Mutating a minibinder against a bacterial mRNA interferase

The target was a bacterial mRNA interferase: MNTPVPKPVRGDVFSARLDPTEGSEQAGTRPVVVVSRDSVNANSPVVVIVPVTDASNVKRTYPSHAFLPKGSGGLKVDSLAKTEQIRAIQVSRFIGYYGRLDSKALASIEEAIRITLALR

The starting minibinder was: MSEEELRALHRLFPRIVPDVREVFVDGEDYPPGSPEWENLERRLNRFFRGLRKLAAGGSEEVRKEIRYIFEFFMDSLADAAERIERRRRAQ

The two are predicted to dock like this:
């Protein structure tokens, strides 16, 4: 069942096709969290995202991972936002919409980004 | 800051403005999934990968520059997006 793809807003969770990739970048169709500002999101063909993966598929977690419990942003399973995989993608890659993270979940991702990029 | 760190920063910073400009000037005309879009996305993603590498191994001085460059990239996207919005309103 296809969910209509709304205009992206910071904290939105979309399904996106990420192929092709380079190196250790996560590939495939997977959930992503929009982390770019809404001033970008409103009119840009490109947004900045963090890919999400099923937490059960991850053997070791790191401070760069933000935990997203099942149900958060419409996610179907306990998940990890892997901020070391932050990237820019074309908005046309969004295939479906899961929902929007609450402010606490988004803040957790923002903190993990700061750790990943050494912005502290 | 080491010479190696300076060279790495100098490789990342000059690409921000040209690549952001391409997103908004040419990118609307690139078909989704086209070689042109894949190339542009690859360049944008190499920027993020370069920042991560510097962050992982960098000195405190490099970390301050990473913050500036990351913020400059995000500001560049926002400024370009705002310019497009203004043009649409004026039409």
């Amino acid at each position: 069942m296809n969910t209509p793809v709304p205009k992206p807003v910071r904290g939105d969770v979309f399904s996106a096709r990420l192929d092709p990739t380079e190196g250790s970048e996560q590939a495939g169709t997977r959930p992503v969290v929009v982390v770019s500002r809404d001033s970008v999101n409103a009119n840009s063909p490109v947004v900045v995202i963090v890919p999400v993966t099923d937490a059960s598929n991850v053997k070791r977690t790191y401070p760069s991972h933000a935990f997203l419990p099942k149900g958060s942003g419409g996610l179907k399973v306990d998940s990890l936002a892997k901020t070391e995989q932050i990237r820019a993608i074309q908005v046309s890659r969004f295939i479906g919409y899961y929902g929007r993270l609450d402010s606490k979940a988004l803040a957790s991702i923002e903190e993990a980004i700061r750790i990943t990029l050494a912005l502290r | 800051m080491s010479e190696e760190e300076l060279r790495a920063l100098h490789r990342l910073f000059p690409r921000i403005v040209p690549d952001v400009r391409e997103v908004f000037v040419d990118g609307e005309d690139y078909p989704p999934g086209s070689p042109e879009w894949e190339n542009l996305e690859r360049r944008l993603n190499r920027f993020f990968r370069g920042l991560r590498k510097l962050a992982a191994g960098g000195s405190e001085e490099v970390r301050k520059e990473i913050r500036y460059i990351f913020e400059f990239f995000m500001d560049s996207l926002a400024d370009a997006a705002e310019r497009i919005e203004r043009r649409r309103r004026a039409q």

All structures and binding outcomes came from computed models of the complex, not from measurements.

Step 1, p.Glu38Asp + p.Leu44Met, was predicted to bind better than the starting design. In binder helix 2, Glu38 had rested against target Pro20, whereas the shorter Asp38 hydrogen-bonded to target Gln90. The flexible Met44 kept leucine's contact with target Ala88, while binder Leu40 took over its contact with target Val46. Either mutation could have helped, and both entered the parent sequence.

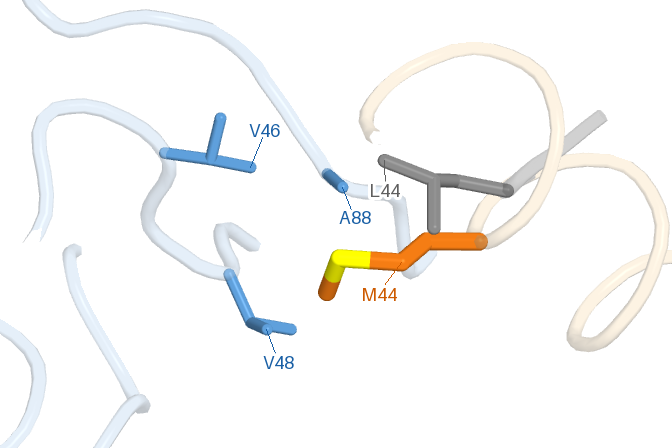
The p.Leu44Met site, with the old side chain in gray, the new one in orange, and target Val46, Val48 and Ala88 in blue. Each close-up shows one of several predicted models, with close polar atoms joined by dashes; some don't hold up in repeat predictions, and the text doesn't count them.

Step 2 introduced p.Arg52Asp + p.Ala81Leu, and computed binding went down sharply. Binder Arg52 had hydrogen-bonded to the backbone of target Glu84, and binder Ala81 had sat against target Ser39 and Val40. The mutant could not be placed reliably on the target. Aspartate may have repelled that glutamate, or leucine may have overfilled a space suited to alanine. Neither was kept.

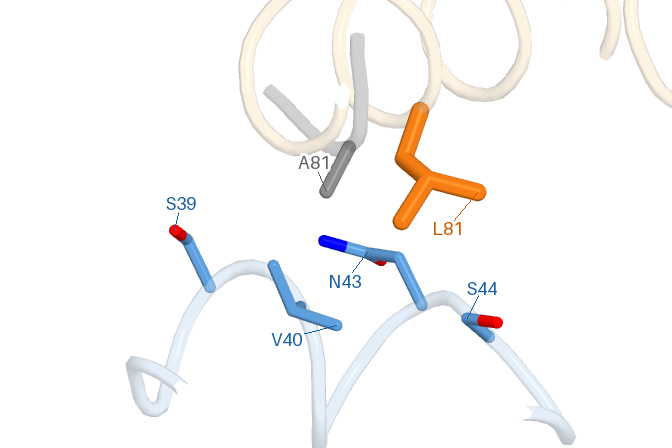
The p.Ala81Leu site beside target Ser39, Val40, Asn43 and Ser44.

In step 3, p.Met44Leu + p.Arg52Pro gave a far poorer predicted binder and was discarded. The restored Leu44 still touched target Ala88. Pro52 lay against target Thr116 and Leu117 instead of Glu84. Proline lacks the backbone hydrogen that stabilizes a helix and probably disturbed binder helix 2, although the reversion may also have contributed.

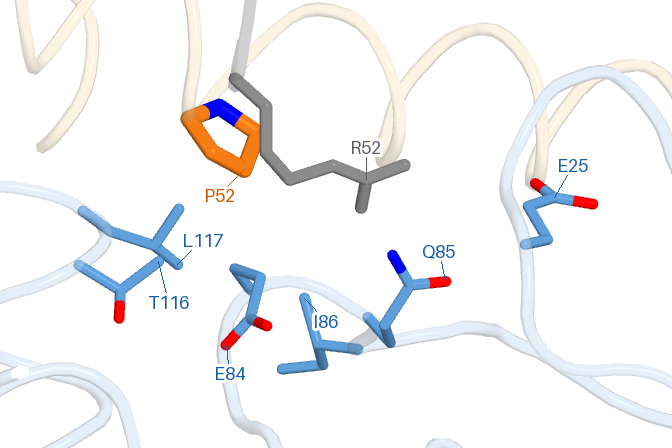
The p.Arg52Pro mutation near target Glu84, Thr116 and Leu117.

Step 4, p.Asn45His + p.Phe48Val, greatly underperformed the parent sequence in silico. Binder Asn45 had hydrogen-bonded to the backbone of target Ala88, and binder Phe48 had covered target Val48, Ile86 and Arg87. No dependable bound arrangement emerged for the mutant. Histidine may have missed the hydrogen-bond geometry, and valine may have been too small to replace the ring. Both were dropped.

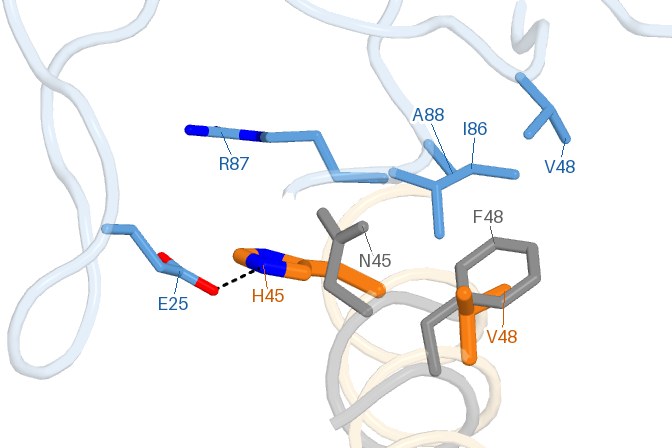
The p.Asn45His + p.Phe48Val pair with target Val48, Ile86, Arg87 and Ala88.

With p.Phe48Trp + p.Glu82Asp in step 5, the design was predicted to bind much worse, so the parent sequence stood. Its position on the target was again uncertain. Tryptophan may have been too bulky for the patch around target Val48 and Ile86, which together with step 4 suggested a narrow size preference. Shortening binder Glu82, which had touched target Ser39, could not be excluded as a cause.

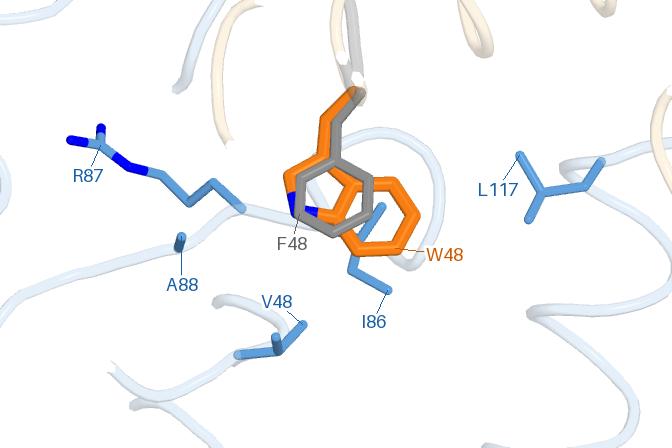
The p.Phe48Trp site among target Val48, Ile86, Arg87 and Leu117.

Step 6 tested p.Gly33Asp + p.Arg67Leu, and computed binding stayed about level. In a binder loop, Gly33 had only grazed target Gln90, while Asp33 made a backbone hydrogen bond to it and also bonded to target Ser92. Leu67 settled against target Arg114 and Leu117, where arginine had made little contact. Added contacts thus did not guarantee a predicted gain, and neither mutation was retained.

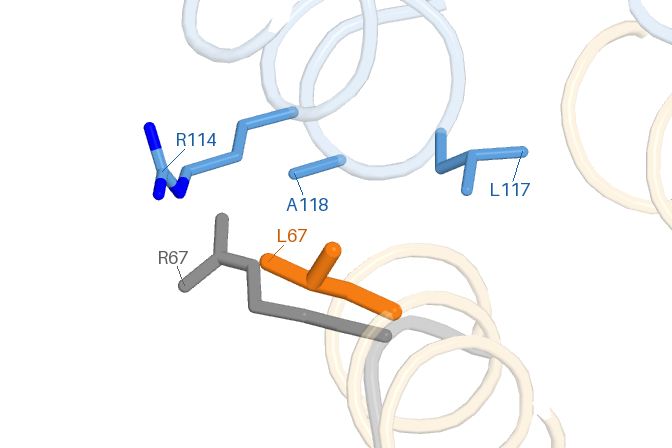
The p.Arg67Leu mutation beside target Arg114, Leu117 and Ala118.

Step 7, p.Ile66Val + p.Glu82Gln, matched the parent sequence in silico and was not adopted. Val66 still reached target Leu117 and Gln82 still met target Ser39, although binder Phe48 lost touch with target Ile86. A smaller hydrophobic residue at 66 and an uncharged one at 82 appeared tolerable.

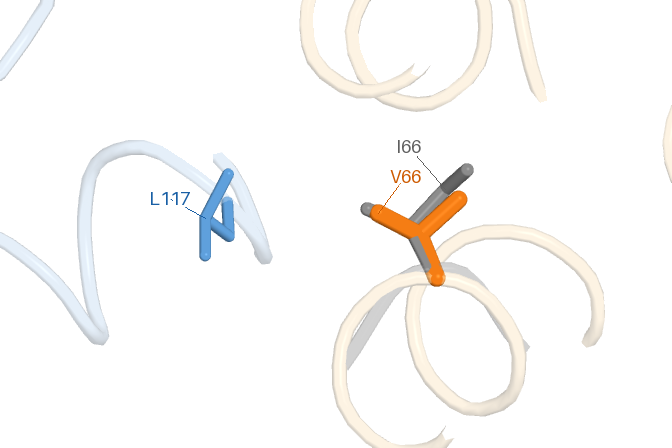
The p.Ile66Val site next to target Leu117.

In step 8, p.Pro18Asp + p.Arg21Tyr produced a better predicted binder. Both positions lay in binder helix 1, with no lasting target contact before or after. Elsewhere, binder Glu41 gained contact with target Ala88, and binder Leu40 lost target Val46. These shifts did not clearly explain the result, though replacing a helical proline may have steadied the fold. Both mutations joined the parent sequence.

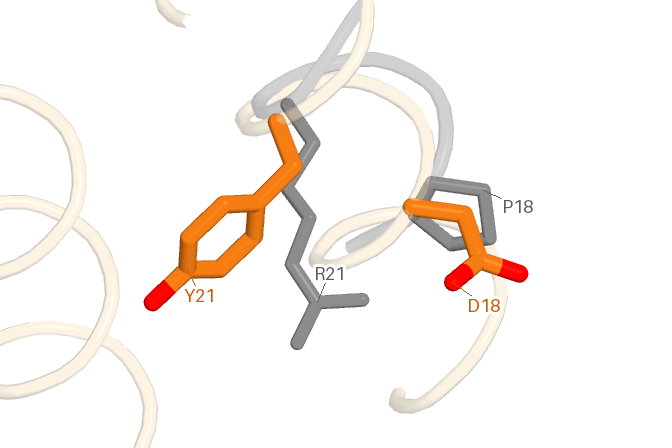
The p.Pro18Asp + p.Arg21Tyr pair, with no target residue near enough to be drawn.

Step 9 combined p.Glu41Leu + p.Arg67Asn, which was predicted to bind far worse and was rejected. Binder Glu41 had formed a hydrogen bond with target Gln90 and a salt bridge with target Arg93. Leucine nestled against target Val46, Ala88, Ile89 and Gln90 but could make neither polar link. Asn67 touched target Leu117. Since position 67 had tolerated a different substitution in step 6, losing the carboxylate was the likelier cause.

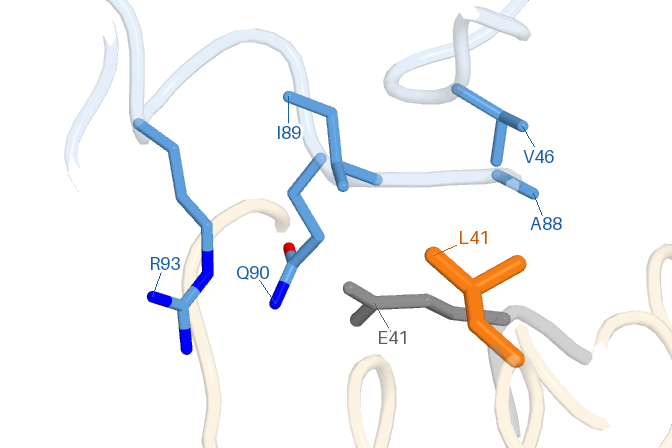
The p.Glu41Leu mutation among target Val46, Ala88, Ile89, Gln90 and Arg93.

Step 10 brought in p.Arg52Ile + p.Ile84Leu, and computed binding went up. Binder Arg52 had hydrogen-bonded to the backbone of target Glu84 and Ile86, whereas Ile52 merely brushed target Glu84, Thr116 and Leu117. Binder Leu84 also touched target Asn43 more lightly than isoleucine had. The contacts therefore did not account for the gain. Perhaps a compact nonpolar residue was easier than a charged one to accommodate near target Leu117. Both mutations were carried forward.

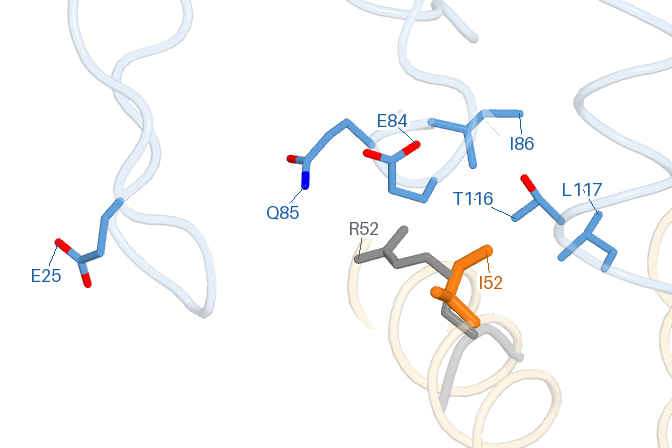
The p.Arg52Ile site with target Glu84, Ile86, Thr116 and Leu117.

Step 11, p.Asp19Leu + p.Phe70Tyr, underperformed in silico by a wide margin and was set aside. In binder helix 3, Phe70 had fitted against target Ile86, Ile113 and Leu117, but tyrosine kept only the last of these. Its hydroxyl was plausibly unwelcome in such a nonpolar pocket. Binder position 19 had no stable target contact in either form, though it could have affected the fold.

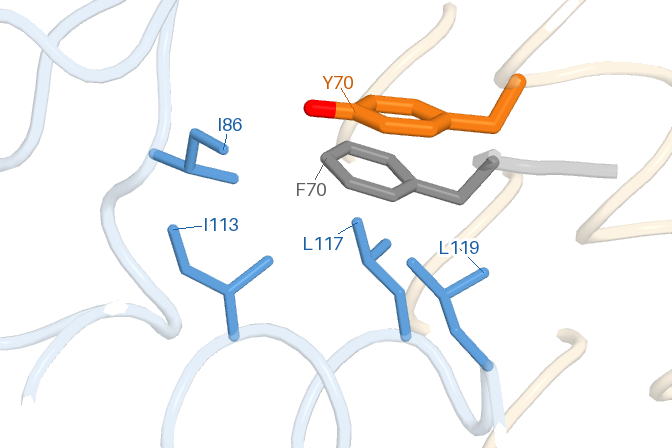
The p.Phe70Tyr mutation near target Ile86, Ile113, Leu117 and Leu119.

In step 12, p.Phe70Tyr + p.Asp79Arg was predicted to bind worse, leaving the parent sequence unchanged. This time Tyr70 preserved the contacts of phenylalanine, while binder position 79 stayed off the interface. As in step 11, binder Glu41 lost its contact with target Ala88. Declines with different partner mutations pointed toward tyrosine, perhaps because burying a hydroxyl is costly even when the ring fits.

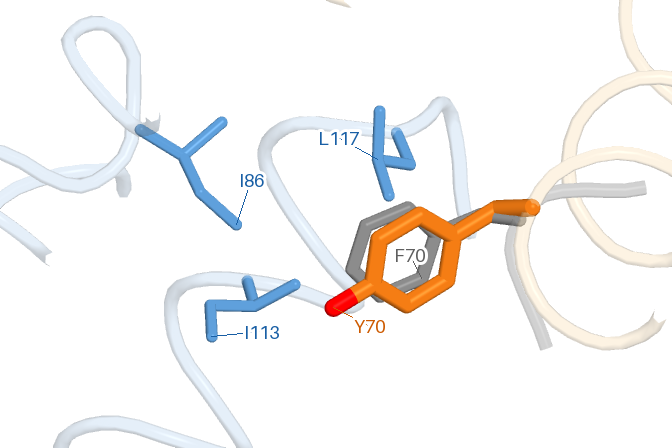
The p.Phe70Tyr site with target Ile86, Ile113 and Leu117.

Step 13 tried p.Pro32Val + p.Arg46Gln, with essentially no change in computed binding. Valine skimmed target Pro45 just as proline had, and neither residue at binder position 46 engaged the target consistently. Both sites seemed peripheral, and the mutations were not kept.

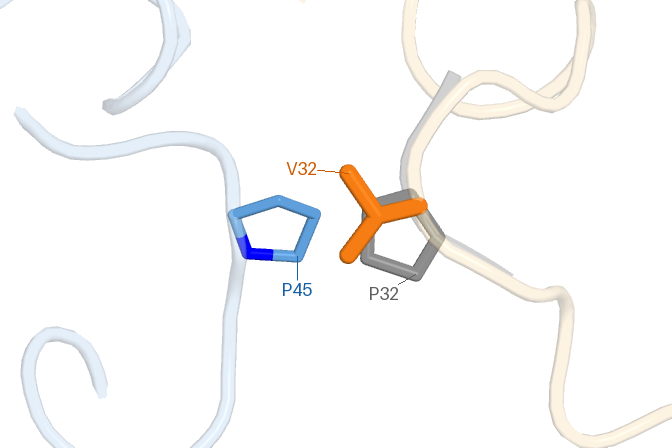
The p.Pro32Val mutation beside target Pro45.

Step 14, p.Phe24Tyr + p.Arg63Lys, gave a comparable predicted binder and did not replace the parent sequence. Tyr24 added a hydrogen bond to an existing contact with target Ser44, a polar neighbor able to partner a hydroxyl. Lys63 kept target Ala118 but lost target Leu119, which binder Arg67 picked up. Small gains and losses may have cancelled.

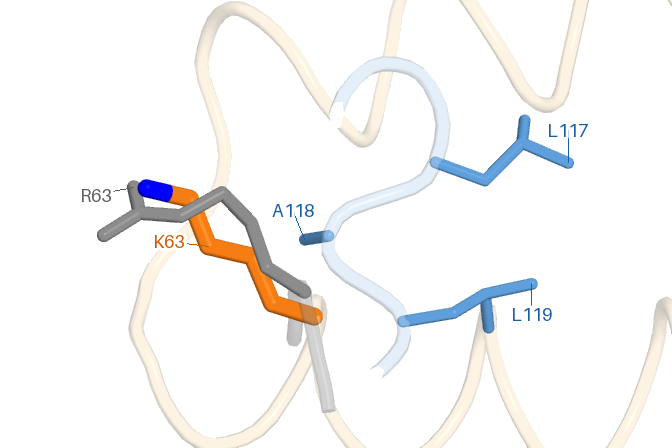
The p.Arg63Lys site near target Leu117, Ala118 and Leu119.

With p.Arg42Lys + p.Leu77Met in step 15, predicted binding was about the same. Binder position 42 had no persistent target partner, and Met77 leaned on target Val40 as leucine had. Each swap preserved the side chain's general character, which probably explained the tolerance. Neither was adopted.

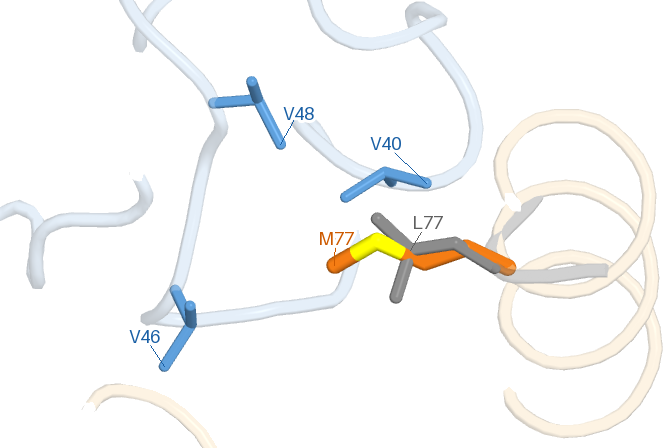
The p.Leu77Met mutation with target Val40, Val46 and Val48.

Step 16, p.Glu71Lys + p.Glu82Asp, performed on a par with the parent sequence in silico and was not retained. Lys71 gave up a faint contact with target Arg114, and the shorter Asp82 only just reached target Ser39. This tolerance of Asp82 made Trp48 the more likely source of the decline in step 5.

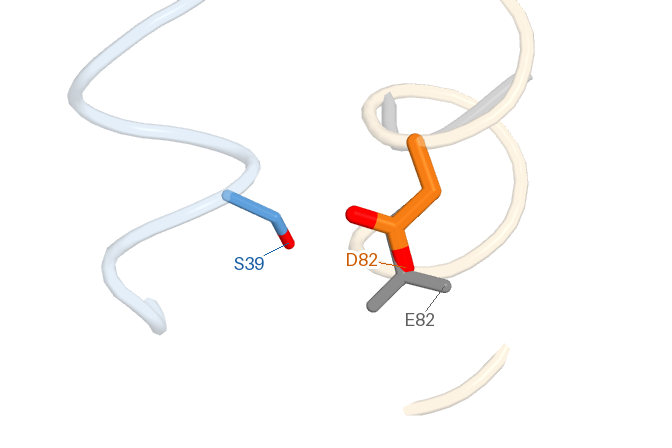
The p.Glu82Asp site next to target Ser39.

Step 17 introduced p.Phe24Ser + p.Met44Phe, and computed binding went down steeply. The small Ser24 lost phenylalanine's contact with target Ser44. Phe44 still met target Val46 and Ala88, but binder Phe70 lost target Ile113 and binder Ala78 lost target Arg37. A rigid ring at 44 may have shifted the helices, or removing the ring at 24 may have taken away support. Both mutations were discarded.

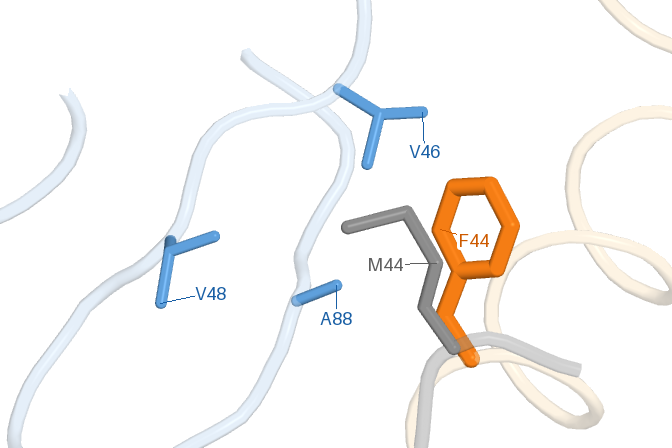
The p.Met44Phe mutation among target Val46, Val48 and Ala88.

The best design was the parent sequence from step 10, carrying p.Pro18Asp + p.Arg21Tyr + p.Glu38Asp + p.Leu44Met + p.Arg52Ile + p.Ile84Leu. Its interface was modelled with confidence, and it was predicted to bind far better than the start.

Its sequence was: MSEEELRALHRLFPRIVDDVYEVFVDGEDYPPGSPEWDNLERRMNRFFRGLIKLAAGGSEEVRKEIRYIFEFFMDSLADAAERLERRRRAQ

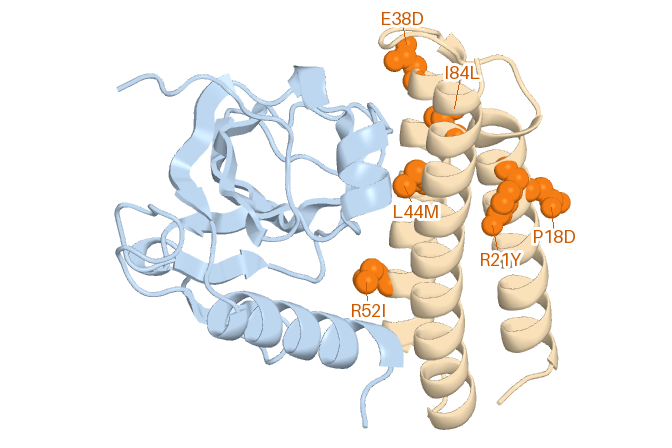
The whole final complex, with the target in pale blue, the binder in pale orange, and side chains that differ from the start as orange spheres.

Against this target, the predictions favored closely fitted nonpolar side chains on binder helices 2 and 3. Phenylalanine suited position 48, against target Val48, Ile86 and Arg87, and position 70, against target Ile86, Ile113 and Leu117. A flexible methionine at 44 suited target Val46 and Ala88. Binder positions 66 and 77 accepted similar hydrophobic replacements, and position 52 could trade arginine's hydrogen bonds for isoleucine.

Around that core, the models favored binder Glu41 for pairing with target Arg93 and Gln90, Asp38 for target Gln90, and Asn45 for the backbone of target Ala88. Binder Asp75 also formed a salt bridge with target Arg37, though it was never varied. The predictions argued against leucine at binder position 41, aspartate or proline at 52, a smaller or larger residue at 48, and a hydroxyl on the ring at 70. They more tentatively disfavored serine at 24, histidine at 45, and extra bulk at 44 or 81. Because every step changed two residues, each of these preferences remained an inference.